Substitutions in a minibinder against a Winogradskyella rhodanese-like protein

The starting design is a 91-residue helical minibinder that lays its second helix across the target, a rhodanese-like domain-containing protein from Winogradskyella, with its first and third helices alongside. All structures and outcomes here come from computation, not from an assay.

Target: MGLLDILFGKKTNSIETYLDNDAIVLDVRTQKEFDAFHFENVVHIPISELKSRVNEVKQRNKPVIAHCKSGVRSARAVSILKANGIDAINGGGLPAMQNVLQ

Starting design: SELDAYLSGLSPAETRRLIRELEYMLDDFEVLEAELEADREFIKEQIEKLERVERLARKNNASKEAIDKIEEIIDLLRRIYRRLEEKAANQ

In silico complex, binder last:
Amino acid sequence: MGLLDILFGKKTNSIETYLDNDAIVLDVRTQKEFDAFHFENVVHIPISELKSRVNEVKQRNKPVIAHCKSGVRSARAVSILKANGIDAINGGGLPAMQNVLQ
Amino acid sequence: SELDAYLSGLSPAETRRLIRELEYMLDDFEVLEAELEADREFIKEQIEKLERVERLARKNNASKEAIDKIEEIIDLLRRIYRRLEEKAANQ
Repeated sequence: MGLLDILFGKKTNSIETYLDNDAIVLDVRTQKEFDAFHFENVVHIPISELKSRVNEVKQRNKPVIAHCKSGVRSARAVSILKANGIDAINGGGLPAMQNVLQ
Repeated sequence: SELDAYLSGLSPAETRRLIRELEYMLDDFEVLEAELEADREFIKEQIEKLERVERLARKNNASKEAIDKIEEIIDLLRRIYRRLEEKAANQ
């Protein structure tokens, strides 16, 4: 457990509970970051586009696990999603998500 | 506190991990600044969070490199906050 987990992360069992309830994983990193590497079966909407594209997420009608590099951008993403009535948690950064998604 | 306990007695390896995580945070905040995807209240919240990290890191005698990196992040956040205040004042 590190600093990013303390500041931004959720306990692993919270992420697993969301995954068990068919949550989508939302990657909010830049397109360049996504093209270089990304997890399989994720939805990608850069943080800069999320407000204008939030209905794309809402239409899926599923819980959301947002992630980014460190958890900072995804903390902002969760705030945007919750303001739009979407059930969301911060999955943290790449290390945290790698531990959960393999 | 969990943060206080984490910052207590860091080994050299744990210190290197802390610095790497701080670098990841700095990168993320730089992206938020560049993409103009922040609001004033979110940034204020992050400043308060990092100021608490700095106080506890100093209390627990964290390395100078770690303290310097924390301050670098706080300086960036304060710059972003000022820019957001200026934007609000000009509306």

The binder's Tyr6, Leu18, Leu22 and Met25 gather around the target's hydrophobic N-terminal helix. Further along, the binder's Asp27 and Asp28 pair with the target's Lys69 and Arg73. Below, substituted residues belong to the binder and the residues they touch belong to the target.

1. Tyr24, in the second helix, rests against the target's Leu4 and Lys69. Should phenylalanine in place of Tyr24 count as a predicted gain in binding? No, it is neutral and is not kept. The ring touches Lys69 and Pro95, and the missing hydroxyl seems to matter little.

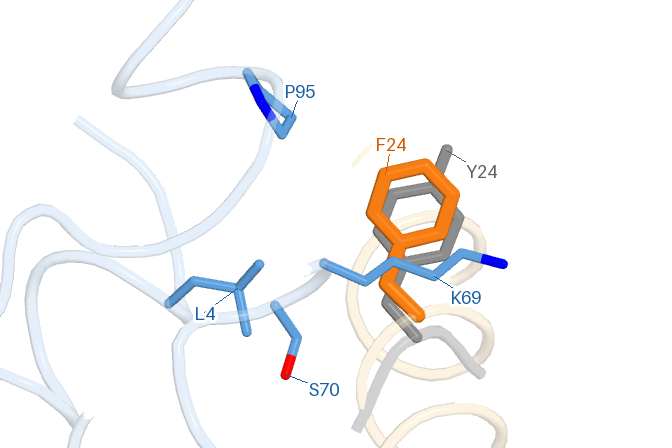
Phenylalanine in place of Tyr24 near target Leu4, Lys69, Ser70 and Pro95, with the old side chain gray, the new one orange and target residues blue. The close-ups each come from a single predicted structure, whose polar contacts are dashed; the text goes by what most predictions agree on, which may be fewer bonds.

2. Glu37, in a loop, lies against the target's Ile47 and Ser48. Is the binder predicted to be worse with aspartate in place of Glu37? No, it is about the same, so glutamate stays. The shorter acid only grazes Ser48, while Asp28 gains a hydrogen bond to the target's Val72 backbone, perhaps compensating.

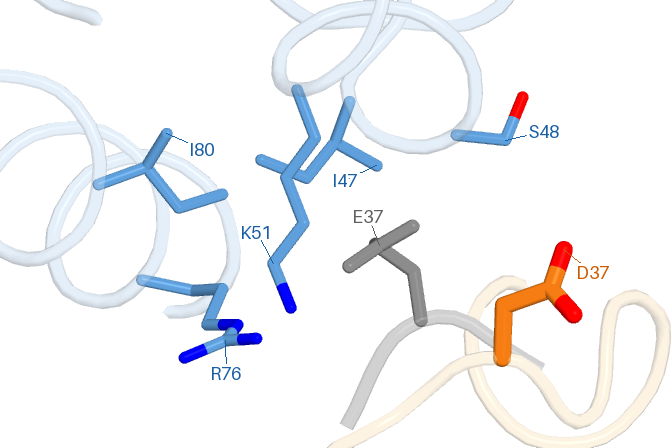
Aspartate in place of Glu37, with target Ile47, Ser48, Lys51 and Arg76.

3. Leu22 touches the target's Leu3, Asp28 bonds to Ser70 and Arg73, and Phe42 covers Ala75 and Arg76. Does the model favor methionine in place of Leu22, tyrosine in place of Asp28 and valine in place of Phe42? It strongly disfavors them, and they are dropped. No reliable placement emerges. Losing Asp28's charge and hydrogen bonds is a plausible cause, though not an isolated one.

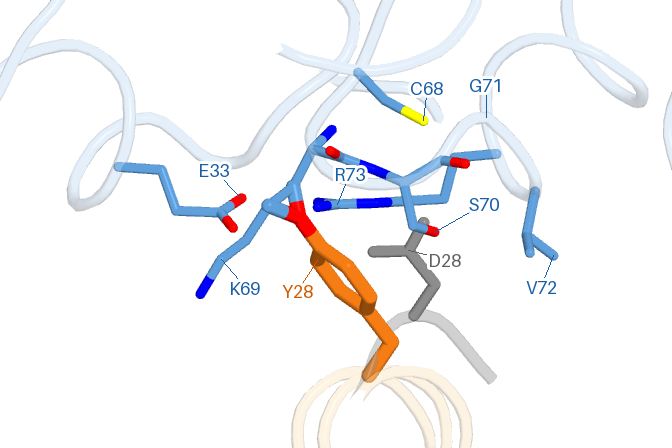
Tyrosine in place of Asp28, with target Lys69, Ser70, Val72 and Arg73.

4. Arg17 skims the target's Met1 and Gly2, Tyr24 meets Leu4 and Lys69, and Phe42 meets Ala75 and Arg76. Is it true that lysine in place of Arg17, lysine in place of Tyr24 and tyrosine in place of Phe42 weaken predicted binding? Yes, greatly, so none is kept. Lys17 still skims the same residues, Lys24 only brushes Ser70, and Tyr42 loses Ala75. Positive charge near the target's Lys69, or the added hydroxyl at 42, may be unwelcome.

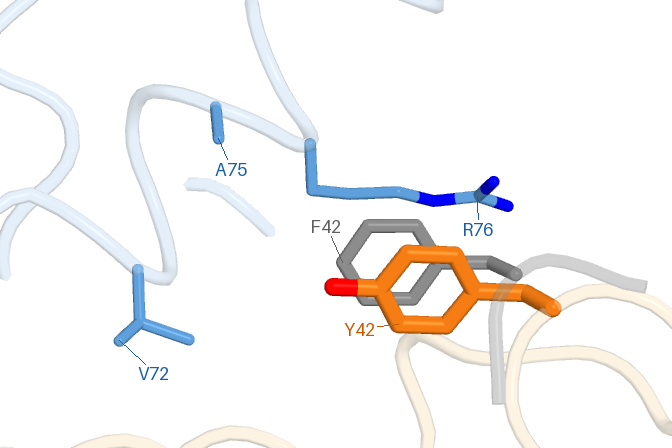
Tyrosine in place of Phe42, with target Val72, Ala75 and Arg76.

5. Asp27, in the second helix, forms a salt bridge with the target's Lys69. Good or bad for predicted binding: tyrosine in place of Asp27? Good, and this becomes the best design so far. The ring lies against both Lys69 and Glu33, and the binder's Glu21 gains a hydrogen bond to the target's Leu4 backbone. Covering those long side chains probably offers more than the ion pair did.

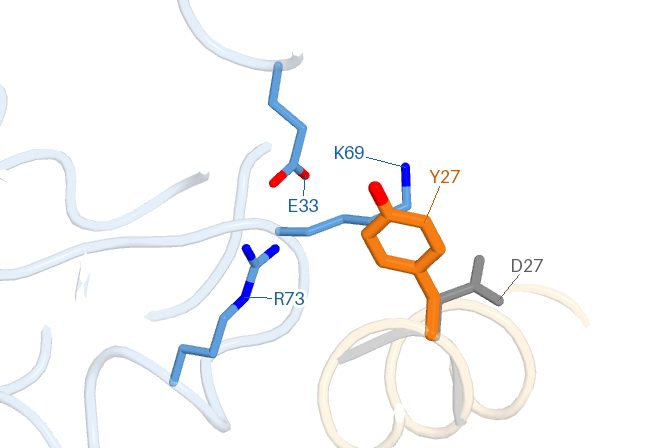
Tyrosine in place of Asp27, with target Glu33, Lys69 and Arg73.

6. Leu32, further along that helix, leans on the target's Arg73 and Arg76. Is alanine in place of Leu32 a good idea or a bad one? A bad one: predicted binding drops sharply, and leucine stays. Alanine reaches only Arg73, and the binder's Met25 loses the target's Leu7. Leucine likely fills space against the arginines' hydrocarbon stems that a methyl group cannot.

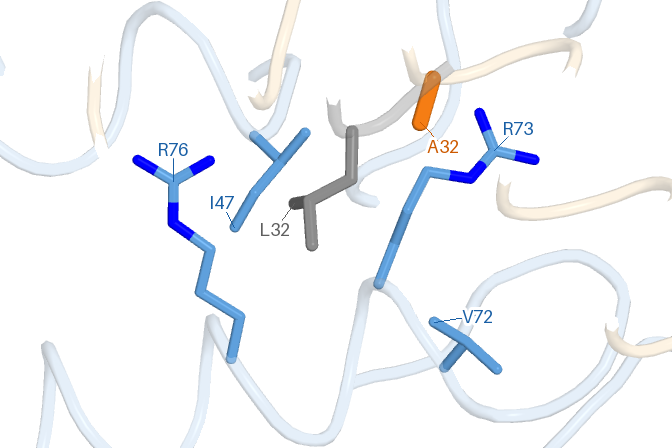
Alanine in place of Leu32, with target Ile47, Val72, Arg73 and Arg76.

7. Tyr6 contacts the target's Gly2, Leu3 and Ile6, Leu32 contacts Arg73 and Arg76, and Phe42 contacts Val72, Ala75 and Arg76. Should aspartate in place of Tyr6, histidine in place of Leu32 and tyrosine in place of Phe42 be considered a gain? No, the predicted loss is large, and they are discarded. The model cannot dock this variant with confidence. Each substitution adds polarity to a nonpolar contact, so any could contribute.

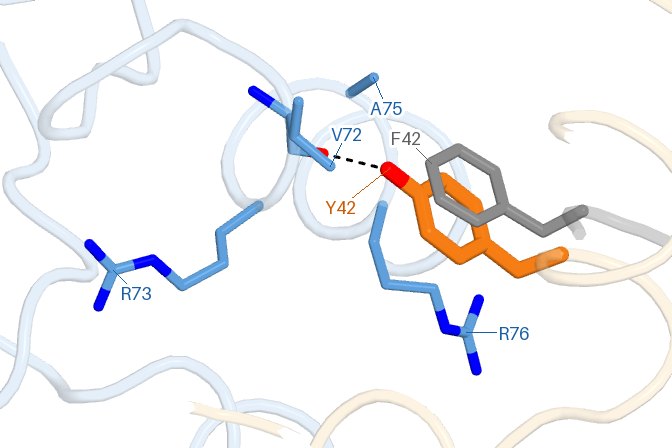
Tyrosine in place of Phe42, with target Val72, Arg73, Ala75 and Arg76.

8. The binder's Leu3 touches the target's Ile6, Tyr27 touches Glu33 and Lys69, and Val53 touches the target's Leu3 and Leu7. Is the binder worse with isoleucine in place of Leu3, glutamine in place of Tyr27 and tryptophan in place of Val53? Yes, far worse in the prediction, so they are set aside. Ile3 and Trp53 keep the same partners, while Gln27 hydrogen-bonds to Lys69 but leaves Glu33. Losing the ring may contribute, but the contacts do not explain so large a fall.

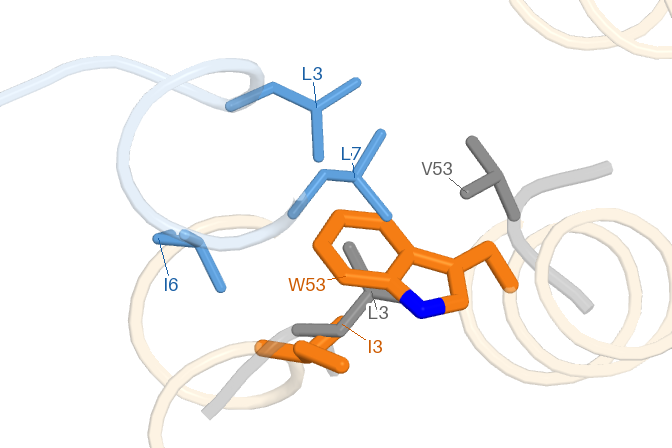
Tryptophan in place of Val53 and isoleucine in place of binder Leu3, with target Leu3, Ile6 and Leu7.

9. With Tyr27 present, Tyr24 reaches the target's Leu4, Lys69, Ser70 and Pro95. Does phenylalanine in place of Tyr24 now favor or disfavor predicted binding? Neither, it seems, and it is not adopted. The ring keeps all those partners except Leu4, again suggesting a dispensable hydroxyl.

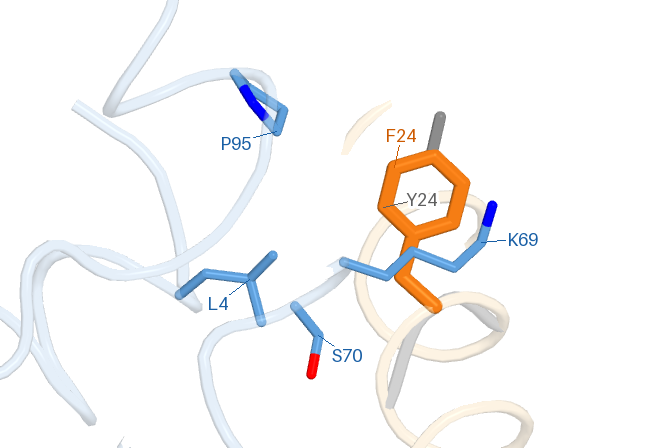
Phenylalanine in place of Tyr24, with target Leu4, Lys69, Ser70 and Pro95.

10. Phe29, in the second helix, sits against the target's Val72. Would a colleague be right to expect poorer binding with leucine in place of Phe29? No, predicted binding is comparable, and the design stays as it is. Leucine also meets Val72, so this contact apparently needs no aromatic ring.

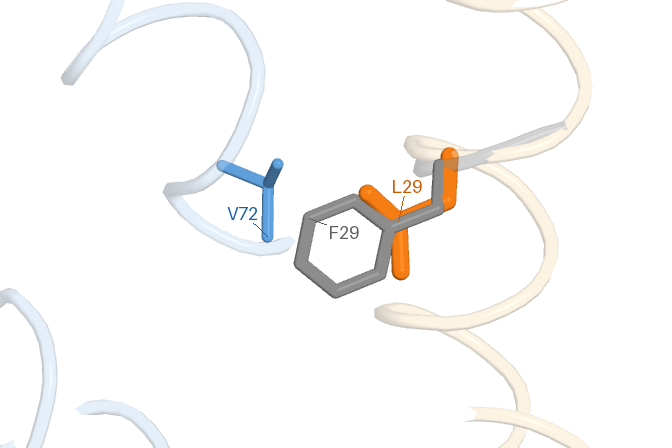
Leucine in place of Phe29, with target Val72.

11. Arg17 grazes the target's Met1, Met25 nestles among Leu4, Leu7 and Phe8, and Glu37 touches Ile47 and Ser48 while its backbone bonds to Arg76. Good or bad: glutamine in place of Arg17, isoleucine in place of Met25 and valine in place of Glu37? Neither, by prediction, and they are not carried forward. Gln17 has no lasting contact, Ile25 keeps Leu4 and Phe8, and Val37 preserves the loop's contacts. A backbone hydrogen bond needs no acidic side chain, which may explain the tolerance at 37.

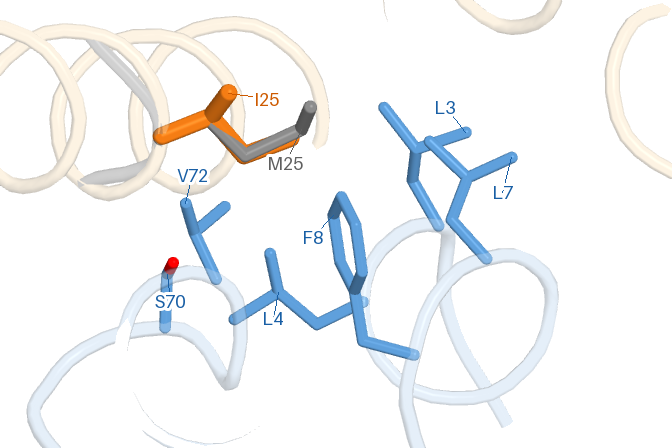
Isoleucine in place of Met25, with target Leu4, Leu7, Phe8 and Val72.

12. Met25 meets the target's Leu4, Leu7 and Phe8, Asp28 bonds to Ser70 and Arg73, and Leu32 meets Arg73 and Arg76. Is it a good idea to put phenylalanine in place of Met25, tyrosine in place of Asp28 and glutamine in place of Leu32? No, predicted binding falls steeply, and all are dropped. The modelled complex is too uncertain to read. Round 6 makes the loss of Leu32 a suspect, and removing Asp28's polar bonds may add to it.

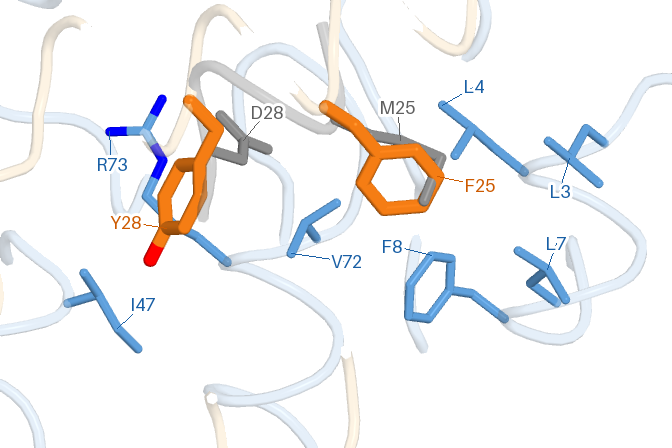
Tyrosine in place of Asp28 and phenylalanine in place of Met25, with target Leu4, Leu7, Phe8, Val72 and Arg73.

13. Leu18 touches the target's Leu3, Tyr24 spans Leu4, Lys69, Ser70 and Pro95, and Glu35 touches Ser48. Should methionine in place of Leu18, alanine in place of Tyr24 and alanine in place of Glu35 count as a gain? Yes, predicted binding improves, making this the best design so far. Met18 and Ala35 keep the same partners, Ala24 retains only Lys69, and the binder's Glu37 gains a salt bridge to the target's Lys51. Smaller side chains may let the helix settle differently, but no single substitution can take the credit.

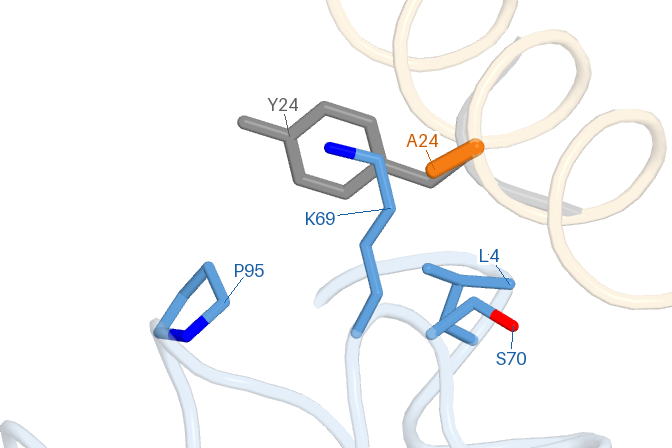
Alanine in place of Tyr24, with target Leu4, Lys69, Ser70 and Pro95.

14. Glu2, in the first helix, lies against the target's Ile6. Is the binder predicted to be worse with asparagine in place of Glu2? No, it is about the same, and glutamate remains. Asparagine hardly reaches Ile6, suggesting that this edge contact contributes little.

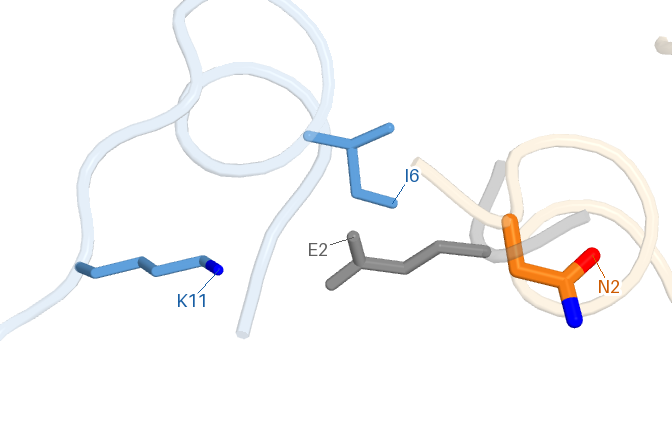
Asparagine in place of Glu2, with target Ile6 and Lys11.

15. The binder's Leu3 touches the target's Ile6, Phe42 covers Ala75 and Arg76, and Lys49 hydrogen-bonds to the Leu7 backbone. Does the model favor lysine in place of Leu3, leucine in place of Phe42 and tyrosine in place of Lys49? It heavily disfavors them, so none is kept. It finds no trustworthy arrangement. Charge beside Ile6, a smaller side chain at 42 or a lost hydrogen bond could each be responsible.

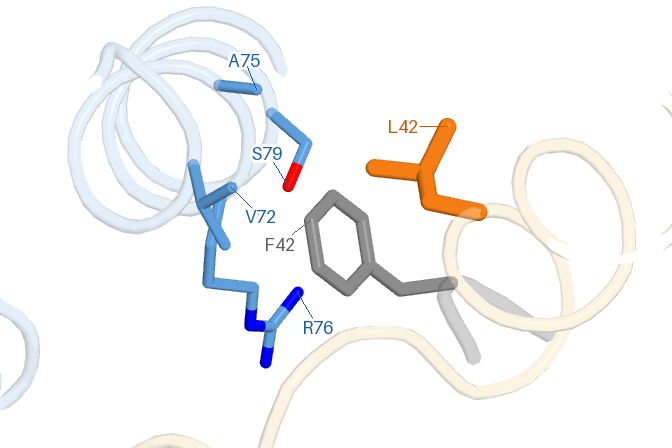
Leucine in place of Phe42, with target Val72, Ala75, Arg76 and Ser79, the variant laid onto the earlier design's pose.

16. Glu2 touches the target's Ile6, Leu32 leans on Arg73 and Arg76, and Glu37 forms salt bridges with Lys51 and Arg76. Is it true that arginine in place of Glu2, glutamate in place of Leu32 and valine in place of Glu37 weaken predicted binding? Yes, by a wide margin, and they are not kept. Arg2 still meets Ile6, Glu32 touches only Arg73, and Val37 comes away from the target. Valine was tolerated in round 11, so losing Leu32 is the likelier cause, although Glu37's newer salt bridges may matter too.

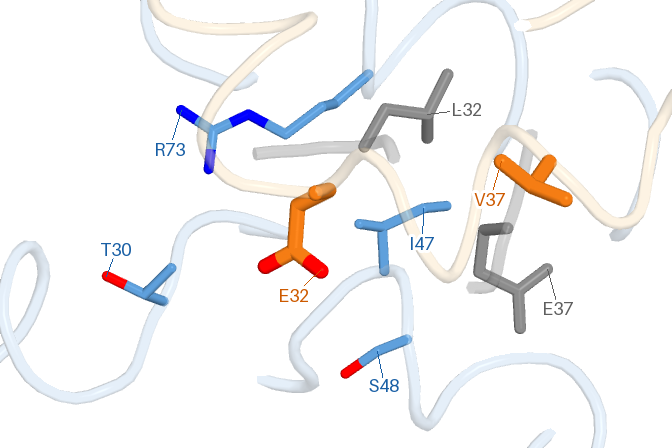
Valine in place of Glu37 and glutamate in place of Leu32, with target Thr30, Ile47, Ser48 and Arg73, the old binder laid onto the new pose.

The best design overall comes from round 13 and carries Met18, Ala24, Tyr27 and Ala35. Its interface is confidently modelled, and its predicted binding is far better than the start's.

Final design: SELDAYLSGLSPAETRRMIRELEAMLYDFEVLEAALEADREFIKEQIEKLERVERLARKNNASKEAIDKIEEIIDLLRRIYRRLEEKAANQ

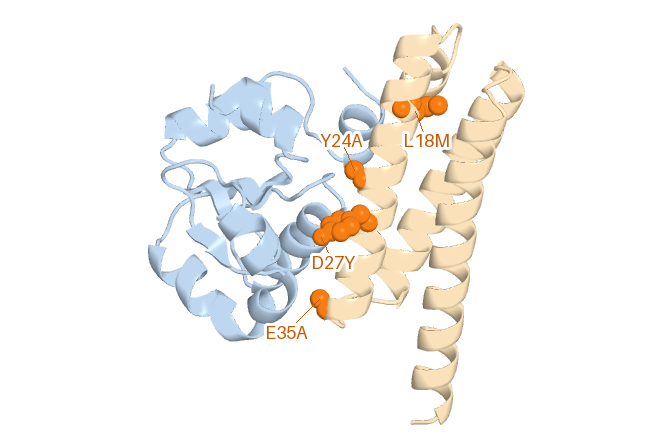
The final complex, with the target pale blue, the binder pale orange and side chains that differ from the start as orange spheres.

What does this target want from a binder? The predictions most clearly favor leucine at binder position 32, against the target's Arg73 and Arg76, and tyrosine at 27, across Glu33 and Lys69. They also support keeping Asp28 for the target's Ser70 and Arg73, and Phe42 over Ala75 and Arg76, though these were only replaced alongside other residues. The favored design covers the target's N-terminal helix with largely nonpolar side chains at 3, 6, 18, 22, 25 and 53, has alanines at 24 and 35, and pairs Glu37 with the target's Lys51 and Arg76. Position 29 accepts leucine or phenylalanine, and positions 2 and 17 appear forgiving. The predictions argue against shrinking Leu32 and, less directly, against making it polar, putting a ring at 28 or adding charge to the hydrophobic contacts.